# Antibody substitutions against a DUF1450 protein

The surface this antibody covers is formed by two helices and the loops beside them, with charged side chains scattered among aromatic and aliphatic ones. It belongs to a DUF1450 domain-containing protein from Paenibacillaceae.

Target sequence: MRRRGKPVRAPMKKIKFCCRNFKHGSKSVYKTLKAEYPDLKRKKKDCLGVCKLCTKQCMALIGKTEVVVAPSPEALYEKLKQRIG

The binder is an Fv, a pair of heavy-chain and light-chain variable domains. Residues are numbered sequentially along each chain, without an antibody numbering scheme.

Starting design: VH: QVQLVQSGAEVKKPGASVKVSCKASGYISTAQAVNWMRQAPGQGLEWMGWILLLLGMATYADKFQGRVTFTLDTSISTAYMELSRLRSDDTAVYYCARKGRSYEKSSAGFTIWGQGTLVTVSS VL: DVVMTQSPLSLPVTLGQPASISCRSSQSLVLSSGNTYLHWYLQKPGQSPQLLIYLVSNRASGVPDRFSGSGSGTDFTLKISRVEAEDVGVYYCMQNLQGLATFGQGTKLEIK

Co-folded model of the target and the binder:
Amino acid sequence: MRRRGKPVRAPMKKIKFCCRNFKHGSKSVYKTLKAEYPDLKRKKKDCLGVCKLCTKQCMALIGKTEVVVAPSPEALYEKLKQRIG
Amino acid sequence: QVQLVQSGAEVKKPGASVKVSCKASGYISTAQAVNWMRQAPGQGLEWMGWILLLLGMATYADKFQGRVTFTLDTSISTAYMELSRLRSDDTAVYYCARKGRSYEKSSAGFTIWGQGTLVTVSS
Amino acid sequence: DVVMTQSPLSLPVTLGQPASISCRSSQSLVLSSGNTYLHWYLQKPGQSPQLLIYLVSNRASGVPDRFSGSGSGTDFTLKISRVEAEDVGVYYCMQNLQGLATFGQGTKLEIK
């Protein structure tokens, strides 16, 4: 059991976007996150290391390993909001 | 700089609907939400919800769920708030507001407000 | 829902004297980035609200330095070091963590 005191929150992991995935609508999600949550860490990269998904589905990567895929930009944004907290 | 210009005052009967417009002029970022607030006479500000322009998604405060609809016409840079089944306690000034440009520190708060639209609901 | 509670709700102040307004939230307003999503607005008579302080302590553009904000966690304070006639109006704290906004009840500042 934790001692009495303030709760501890872990730092938010970086949310990464693949520039080649933007044609699947993830650019709208990236821009919306930038506008609505400017203090969250976001990164654009040419390749996230998940090229099969990056070229085929609307998606983002949280941290090093957590791939979030969605059928639409709107669905991706909602999934990412759940993770922001 | 972006300005938000709202439609004029409205007088409505109970049971009717009202649709308030909020037109952006100047540069506009479609990535940011348009937020809607209201303020009954002598009362405080009340957040009603928001619409994300770029994604076309809307979120409504629980109190208004089922009675309010936010829409957008991007061709004329205008957001709309429609409130249905009006009651006398819906009499209020309705405001639209937005955050500033995303790269500005002050963009965490609402820096851009419409002038307000008085809606009076009376029998 | 996050509840925002202001005190006092009515604040008569003598011109030139300091004023202080308290705002408390029912939940922490700290985003995972470390920023605290608490803002202050002033609504002058007959006007739309205007942003006064953002992210607890930062003055919006054009806001005089007699206005200051402080606080952490769930407790926040707006101070005016020397009240001027133009400061009359209603002050609102607001949280918008996760984009869902909630206002305090408002504090009406008047010159007595």

All structures and changes in binding here are computed, with nothing measured at the bench. Each design is built on and compared with the best so far, called the reference.

1. The heavy-chain A33Y substitution seems to hurt predicted binding. Ala33, in CDR-H1, hydrogen bonds through its backbone to target Glu36. The variant cannot be placed reliably, but a tyrosine ring may be too bulky where the main chain comes so close to the target.

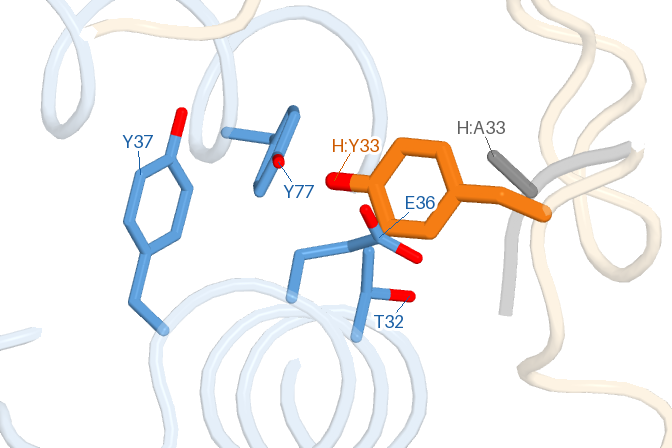
Heavy-chain A33Y laid onto the earlier pose, with the old side chain gray, the new one orange, and target Thr32, Glu36, Tyr37 and Tyr77 blue. Only one of the repeated predictions is pictured each time, with dashes for its possible hydrogen bonds; some don't hold up in repeat predictions, and the text doesn't count them.

2. Following light-chain V30L, the antibody is predicted to bind about as tightly as the reference. Val30, in CDR-L1, reaches target Arg9 through a backbone hydrogen bond, which leucine could in principle also make, though its position is uncertain. Valine stays.

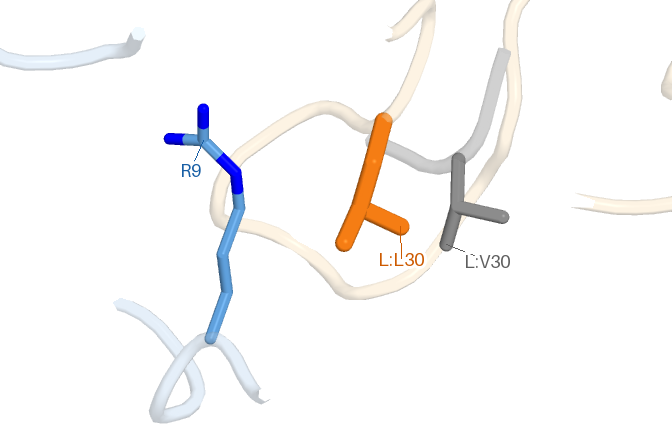
Light-chain V30L beside target Arg9.

3. Heavy-chain L55V with light-chain Y37F yields a looser binder in the prediction. Heavy-chain Leu55, in CDR-H2, spans both helices, touching target Ser28, Thr32, Pro73 and Tyr77, while light-chain Tyr37 hydrogen bonds to target Asp39. Valine has less reach and phenylalanine lacks the hydroxyl, so either could be responsible. There is no dependable structure to consult.

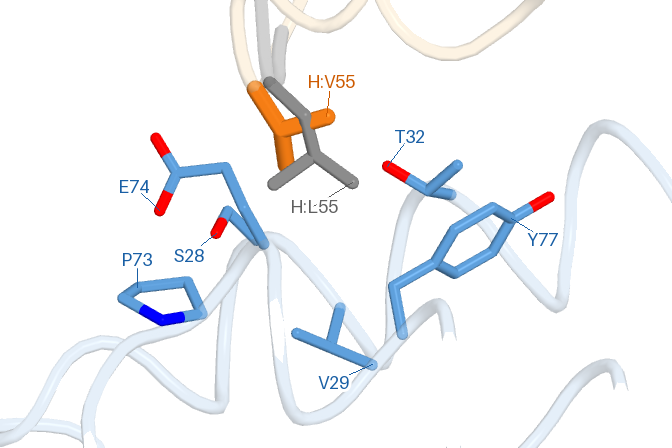
Heavy-chain L55V among target Ser28, Val29, Thr32, Pro73, Glu74 and Tyr77.

4. If heavy-chain L55V is made alone, binding is expected to be compromised. The new contacts are uncertain, but this substitution carries a cost of its own. Valine, shorter and branched near the backbone, probably cannot bridge the helices as leucine does.

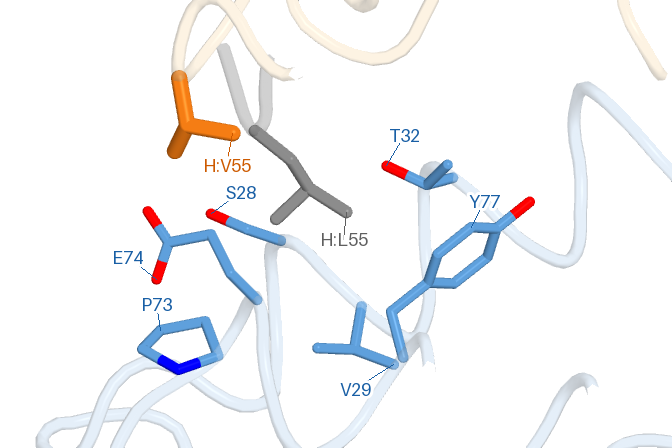
Heavy-chain L55V overlaid on the earlier pose, near target Ser28, Thr32, Pro73 and Tyr77.

5. One would expect the variant with heavy-chain Q32H and light-chain G99N to bind more tightly than the reference. Histidine keeps glutamine's packing against target Ala35 but gives up the hydrogen bond to its backbone. In CDR-L3, Gly99 only grazes target Tyr37, and Asn99 only grazes target Lys81. Packing against target Glu36 also passes from heavy-chain Leu52 to heavy-chain Lys99. These small shifts neither explain the gain nor assign it to one substitution. Both are carried forward in the new reference.

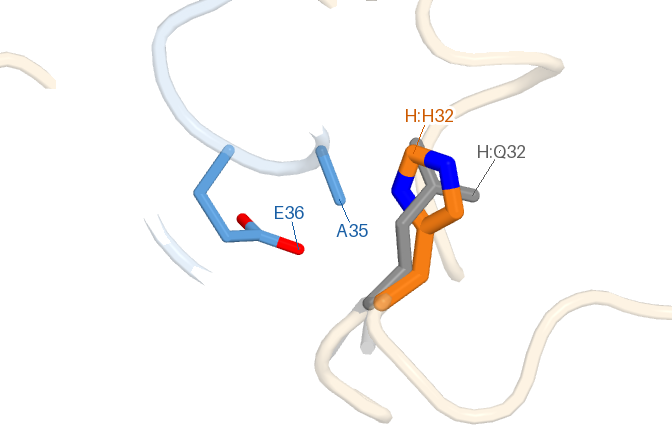
Heavy-chain Q32H beside target Ala35 and Glu36.

6. Introducing heavy-chain A33N and S102A is predicted to lower binding. In the reference, Ala33 makes its backbone hydrogen bond to target Glu36, and Ser102, in CDR-H3, rests against target Lys34. The variant's arrangement is unresolved. A second setback involving a larger residue at position 33 hints at limited room, although S102A may contribute.

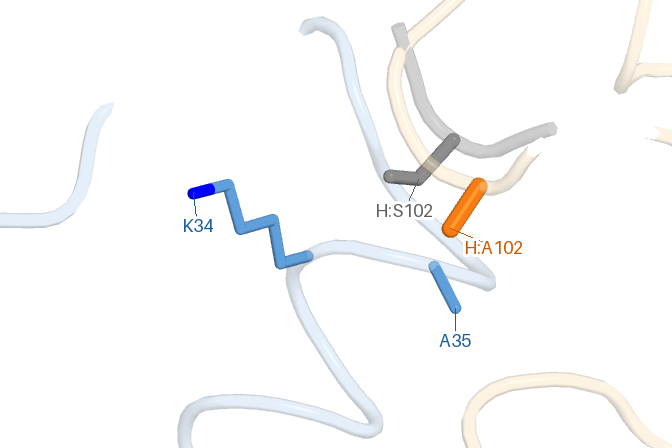
Heavy-chain S102A near target Lys34 and Ala35.

7. The heavy-chain G100P substitution appears to weaken modelled binding. Neither glycine nor proline makes lasting contact with the target, but neighbouring heavy-chain Lys99 loses its packing against target Glu36. Proline restricts the backbone, so it may bend CDR-H3 away from a shape that glycine allows.

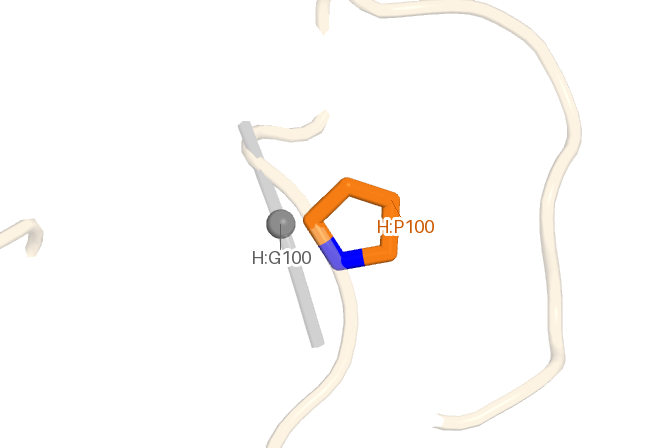
Heavy-chain G100P, with no target residue close enough to draw.

8. Following heavy-chain L55V and light-chain Y37F, now on the updated reference, the antibody is predicted to bind far less tightly. At stake again are the leucine's bridge between the helices and the tyrosine's hydrogen bond to target Asp39. Here the light-chain tyrosine also lies against the target's own Tyr37. No reliable arrangement emerges, but the pair plausibly loosens both chains' hold at once.

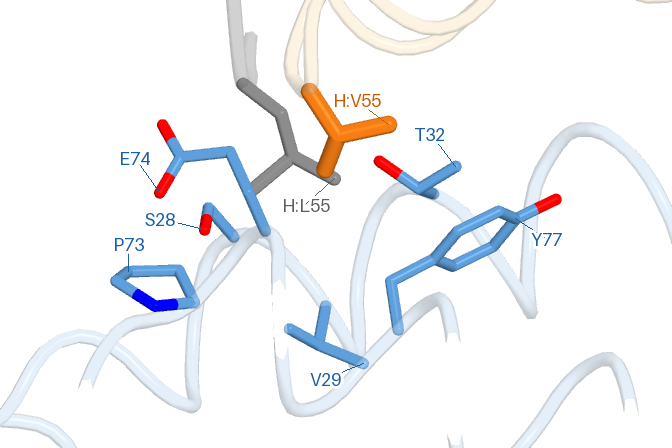
Heavy-chain L55V with target Ser28, Val29, Thr32, Pro73, Glu74 and Tyr77.

9. Heavy-chain L55V, applied alone to this reference, yields a looser predicted binder. Lost reach is again the likely cause, though valine's contacts cannot be assigned. The drop is smaller than in design 8, suggesting that the hydroxyl of light-chain Tyr37 also contributes in this background.

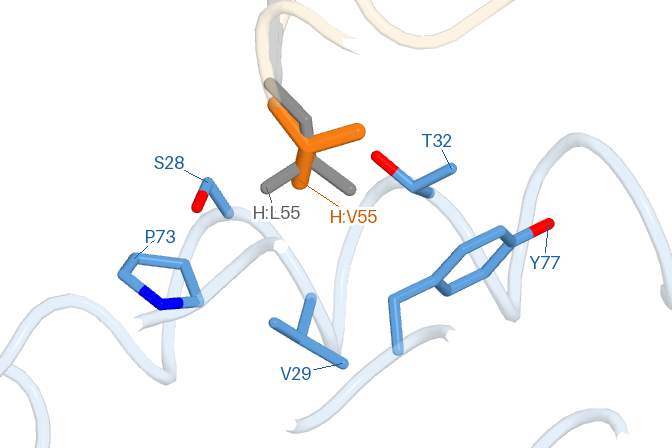
Heavy-chain L55V facing target Ser28, Val29, Thr32, Pro73 and Tyr77.

10. If heavy-chain S102G is made, computed binding is essentially untouched. Serine's contact with target Lys34 disappears and glycine offers no steady replacement, so that contact seems to be worth little. The reference keeps serine.

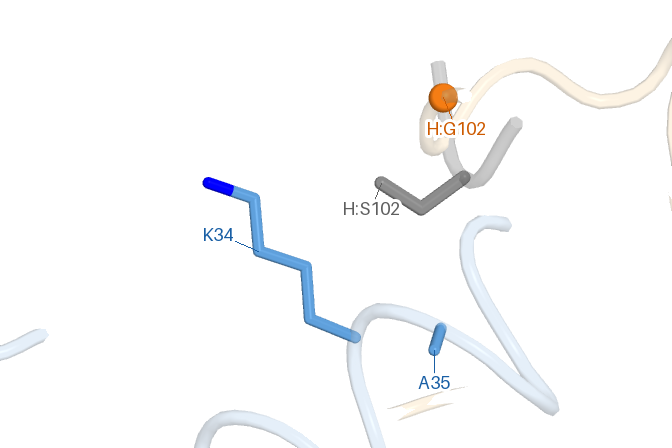
Heavy-chain S102G near target Lys34 and Ala35.

11. One would expect the light-chain S32I and S33I variant to bind more tightly than the reference. Beforehand, Ser32 touches target Met12 and hydrogen bonds to the backbone of target Ile84, while Ser33 hydrogen bonds to target Asp39 and touches Leu40 beside it. Afterwards, Ile32 has no persistent partner, but Ile33 settles against target Ile62, Arg83 and Ile84.

The effects spread. Light-chain Gly34 gains a backbone hydrogen bond with target Ile84, and light-chain Leu55 and Leu97 meet target Asp39 and Gly85, respectively. Losses include the salt bridge from heavy-chain Lys99 to target Glu36. Covering a largely nonpolar patch may outweigh the lost polar contacts, although neither isoleucine is tested alone. Both join the reference.

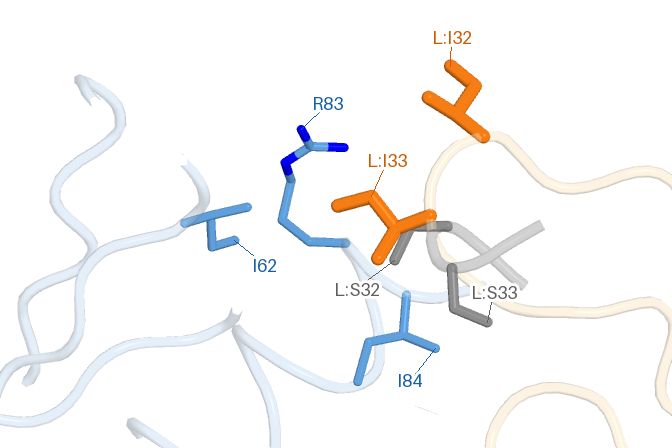
Light-chain S32I and S33I near target Ile62, Arg83 and Ile84, with the old binder laid onto the new pose.

12. Introducing heavy-chain S102V is predicted to leave binding intact. Valine loses serine's contact with target Lys34, while heavy-chain Lys99 regains its salt bridge to target Glu36. As with glycine, the position appears tolerant, and the substitution is not kept.

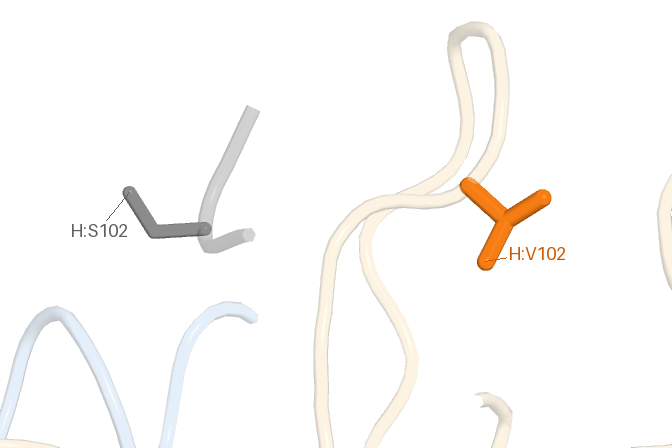
Heavy-chain S102V, with the old binder laid onto the new pose and no target residue near enough to draw.

13. The heavy-chain L54F substitution seems to hurt predicted binding badly. Both side chains lie against target Ser28 and Lys31, and the light chain even adds contacts with target Arg9 and Met12. The contacts therefore do not explain the drop, though a rigid ring may fit this helix less well than leucine.

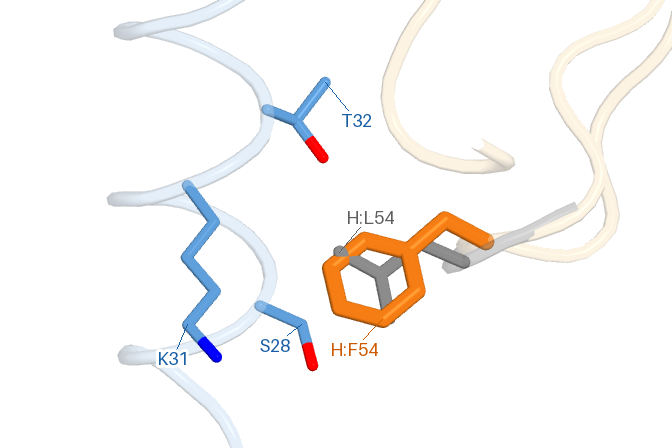
Heavy-chain L54F against target Ser28, Lys31 and Thr32.

14. Following heavy-chain L54Q and light-chain N35R, the antibody is expected to bind much less tightly. Glutamine puts a polar amide where leucine meets target Ser28 and Lys31. Arginine replaces a compact hydrogen bond partner of target Asp39 and may be too long, despite its complementary charge. The variant has no trustworthy placement, and the two effects cannot be separated.

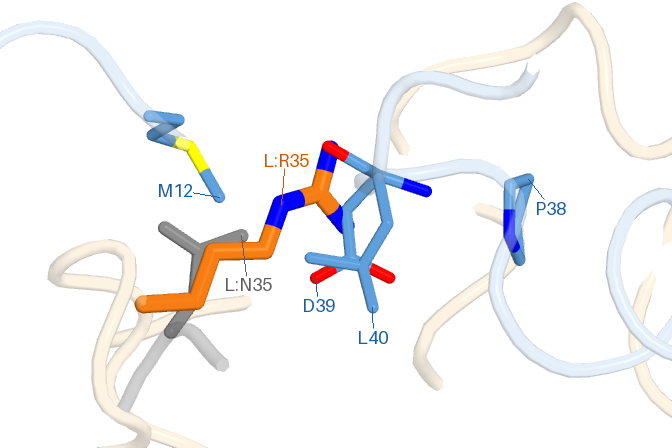
Light-chain N35R laid onto the earlier pose, near target Met12, Pro38, Asp39 and Leu40.

15. Light-chain Y37R yields a tighter binder in the prediction. Arginine keeps the packing against target Tyr37 and replaces the hydrogen bond to target Asp39 with a salt bridge. That charge pairing probably drives the gain, even as target Ile84 loses its packing with light-chain Ile33 and its backbone bond with light-chain Gly34. This design becomes the reference.

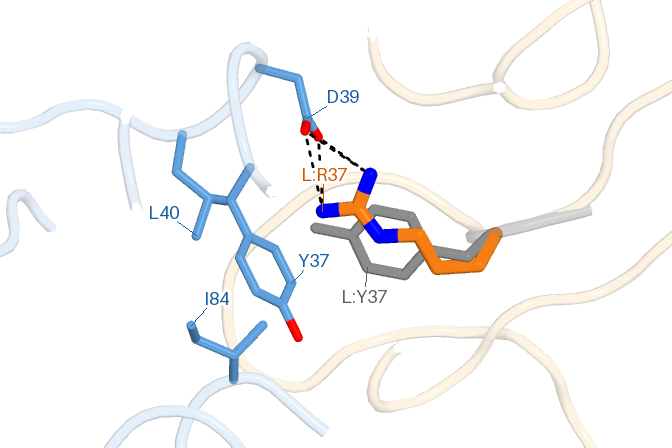
Light-chain Y37R with target Tyr37, Asp39, Leu40 and Ile84.

16. If light-chain I32D and G34I are made, predicted binding stays about the same. Position 32 trades a backbone hydrogen bond with target Ile84 for a salt bridge to target Arg83. Where Gly34 only brushes the surface, Ile34 presses against target Tyr37, Leu40 and Ile84. Other contacts form too, but light-chain Arg37 loses its packing against target Tyr37. Gains and losses may cancel, and neither substitution is kept.

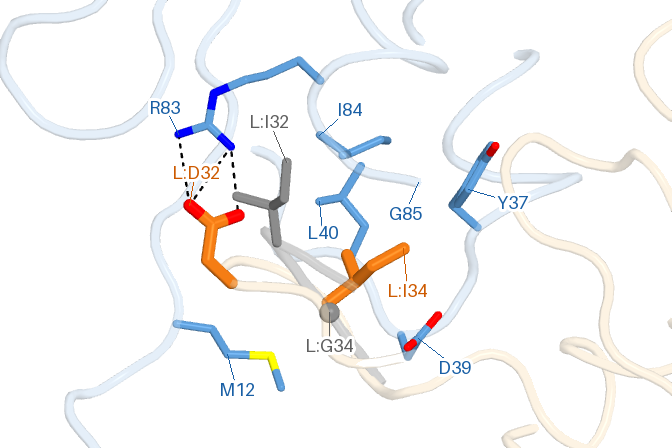
Light-chain I32D and G34I among target residues including Tyr37, Leu40, Arg83 and Ile84.

17. One would expect the heavy-chain L55T variant to bind far more weakly than the reference. Leucine's contacts across both helices give way to packing on target Glu74 alone. Its neighbours suffer as well: heavy-chain Leu54 loses target Lys31, and heavy-chain Met57 loses target Tyr77. Together with the valine results, this suggests that CDR-H2 depends on a nonpolar side chain with leucine's reach.

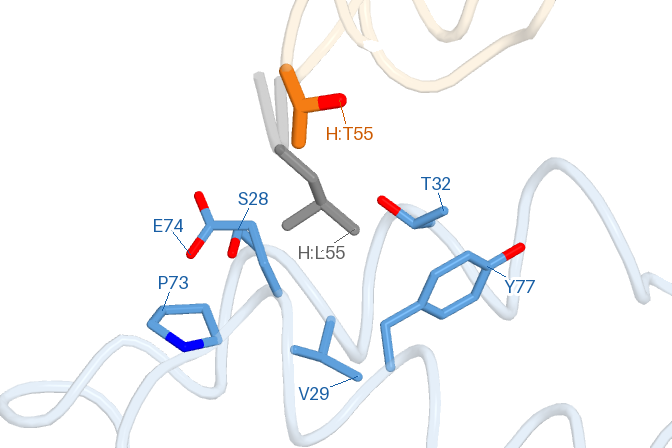
Heavy-chain L55T among target Ser28, Thr32, Pro73, Glu74 and Tyr77.

18. Introducing heavy-chain A31L and K99R is predicted to lower binding sharply. Leucine touches target Lys31 as alanine does, and arginine reproduces lysine's salt bridge, hydrogen bond and packing with target Glu36. Heavy-chain Leu52 does lose target Tyr77, perhaps because the added bulk shifts the chain, but the contacts hardly account for so large a drop or single out either substitution.

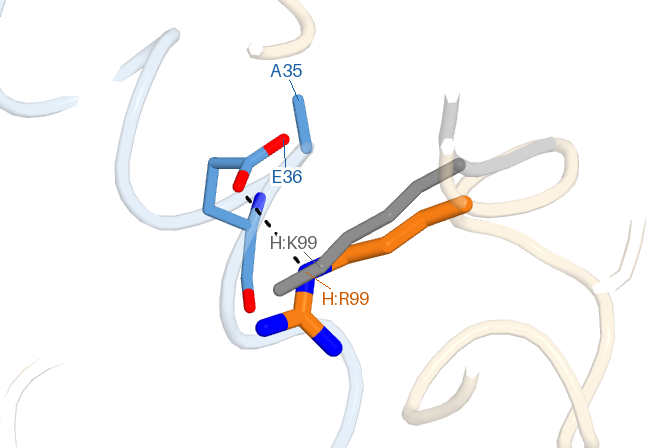
Heavy-chain K99R beside target Ala35 and Glu36.

The best overall is design 15, carrying heavy-chain Q32H and light-chain S32I, S33I, Y37R and G99N. Its predicted binding is far better than that of the starting design, and its interface is modelled with moderate confidence.

Final design: VH: QVQLVQSGAEVKKPGASVKVSCKASGYISTAHAVNWMRQAPGQGLEWMGWILLLLGMATYADKFQGRVTFTLDTSISTAYMELSRLRSDDTAVYYCARKGRSYEKSSAGFTIWGQGTLVTVSS VL: DVVMTQSPLSLPVTLGQPASISCRSSQSLVLIIGNTRLHWYLQKPGQSPQLLIYLVSNRASGVPDRFSGSGSGTDFTLKISRVEAEDVGVYYCMQNLQNLATFGQGTKLEIK

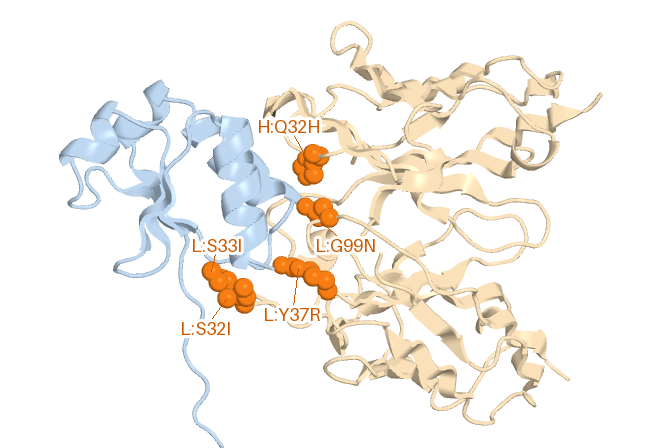
The whole final complex, with the target pale blue, the binder pale orange and side chains that differ from the start as orange spheres.

On the target's helices, the predictions favor a nonpolar CDR-H2. Heavy-chain Leu55 spans target Ser28, Thr32, Pro73 and Tyr77, flanked by heavy-chain Leu52, Leu54 and Met57. Around target Glu36, they favor lysine at heavy-chain position 99, a flexible glycine at 100 and a small alanine at 33. On the light chain, the preferred arrangement sets Arg37 and Asn35 against target Asp39, with a pair of isoleucines at 32 and 33 whose backbones bond to target Ile84. In the final model, light-chain Ile33 also covers target Ile62 and Arg83, and light-chain Asn99 hydrogen bonds to target Tyr37 and Tyr77.

The predictions disfavor short, branched side chains at heavy-chain position 55, aromatic rings at 33 or 54, and proline at 100. They also argue against heavy-chain A31L paired with K99R, and heavy-chain L54Q paired with light-chain N35R. Heavy-chain position 102 and light-chain position 30 look more forgiving, accepting the single substitutions tried with little predicted change.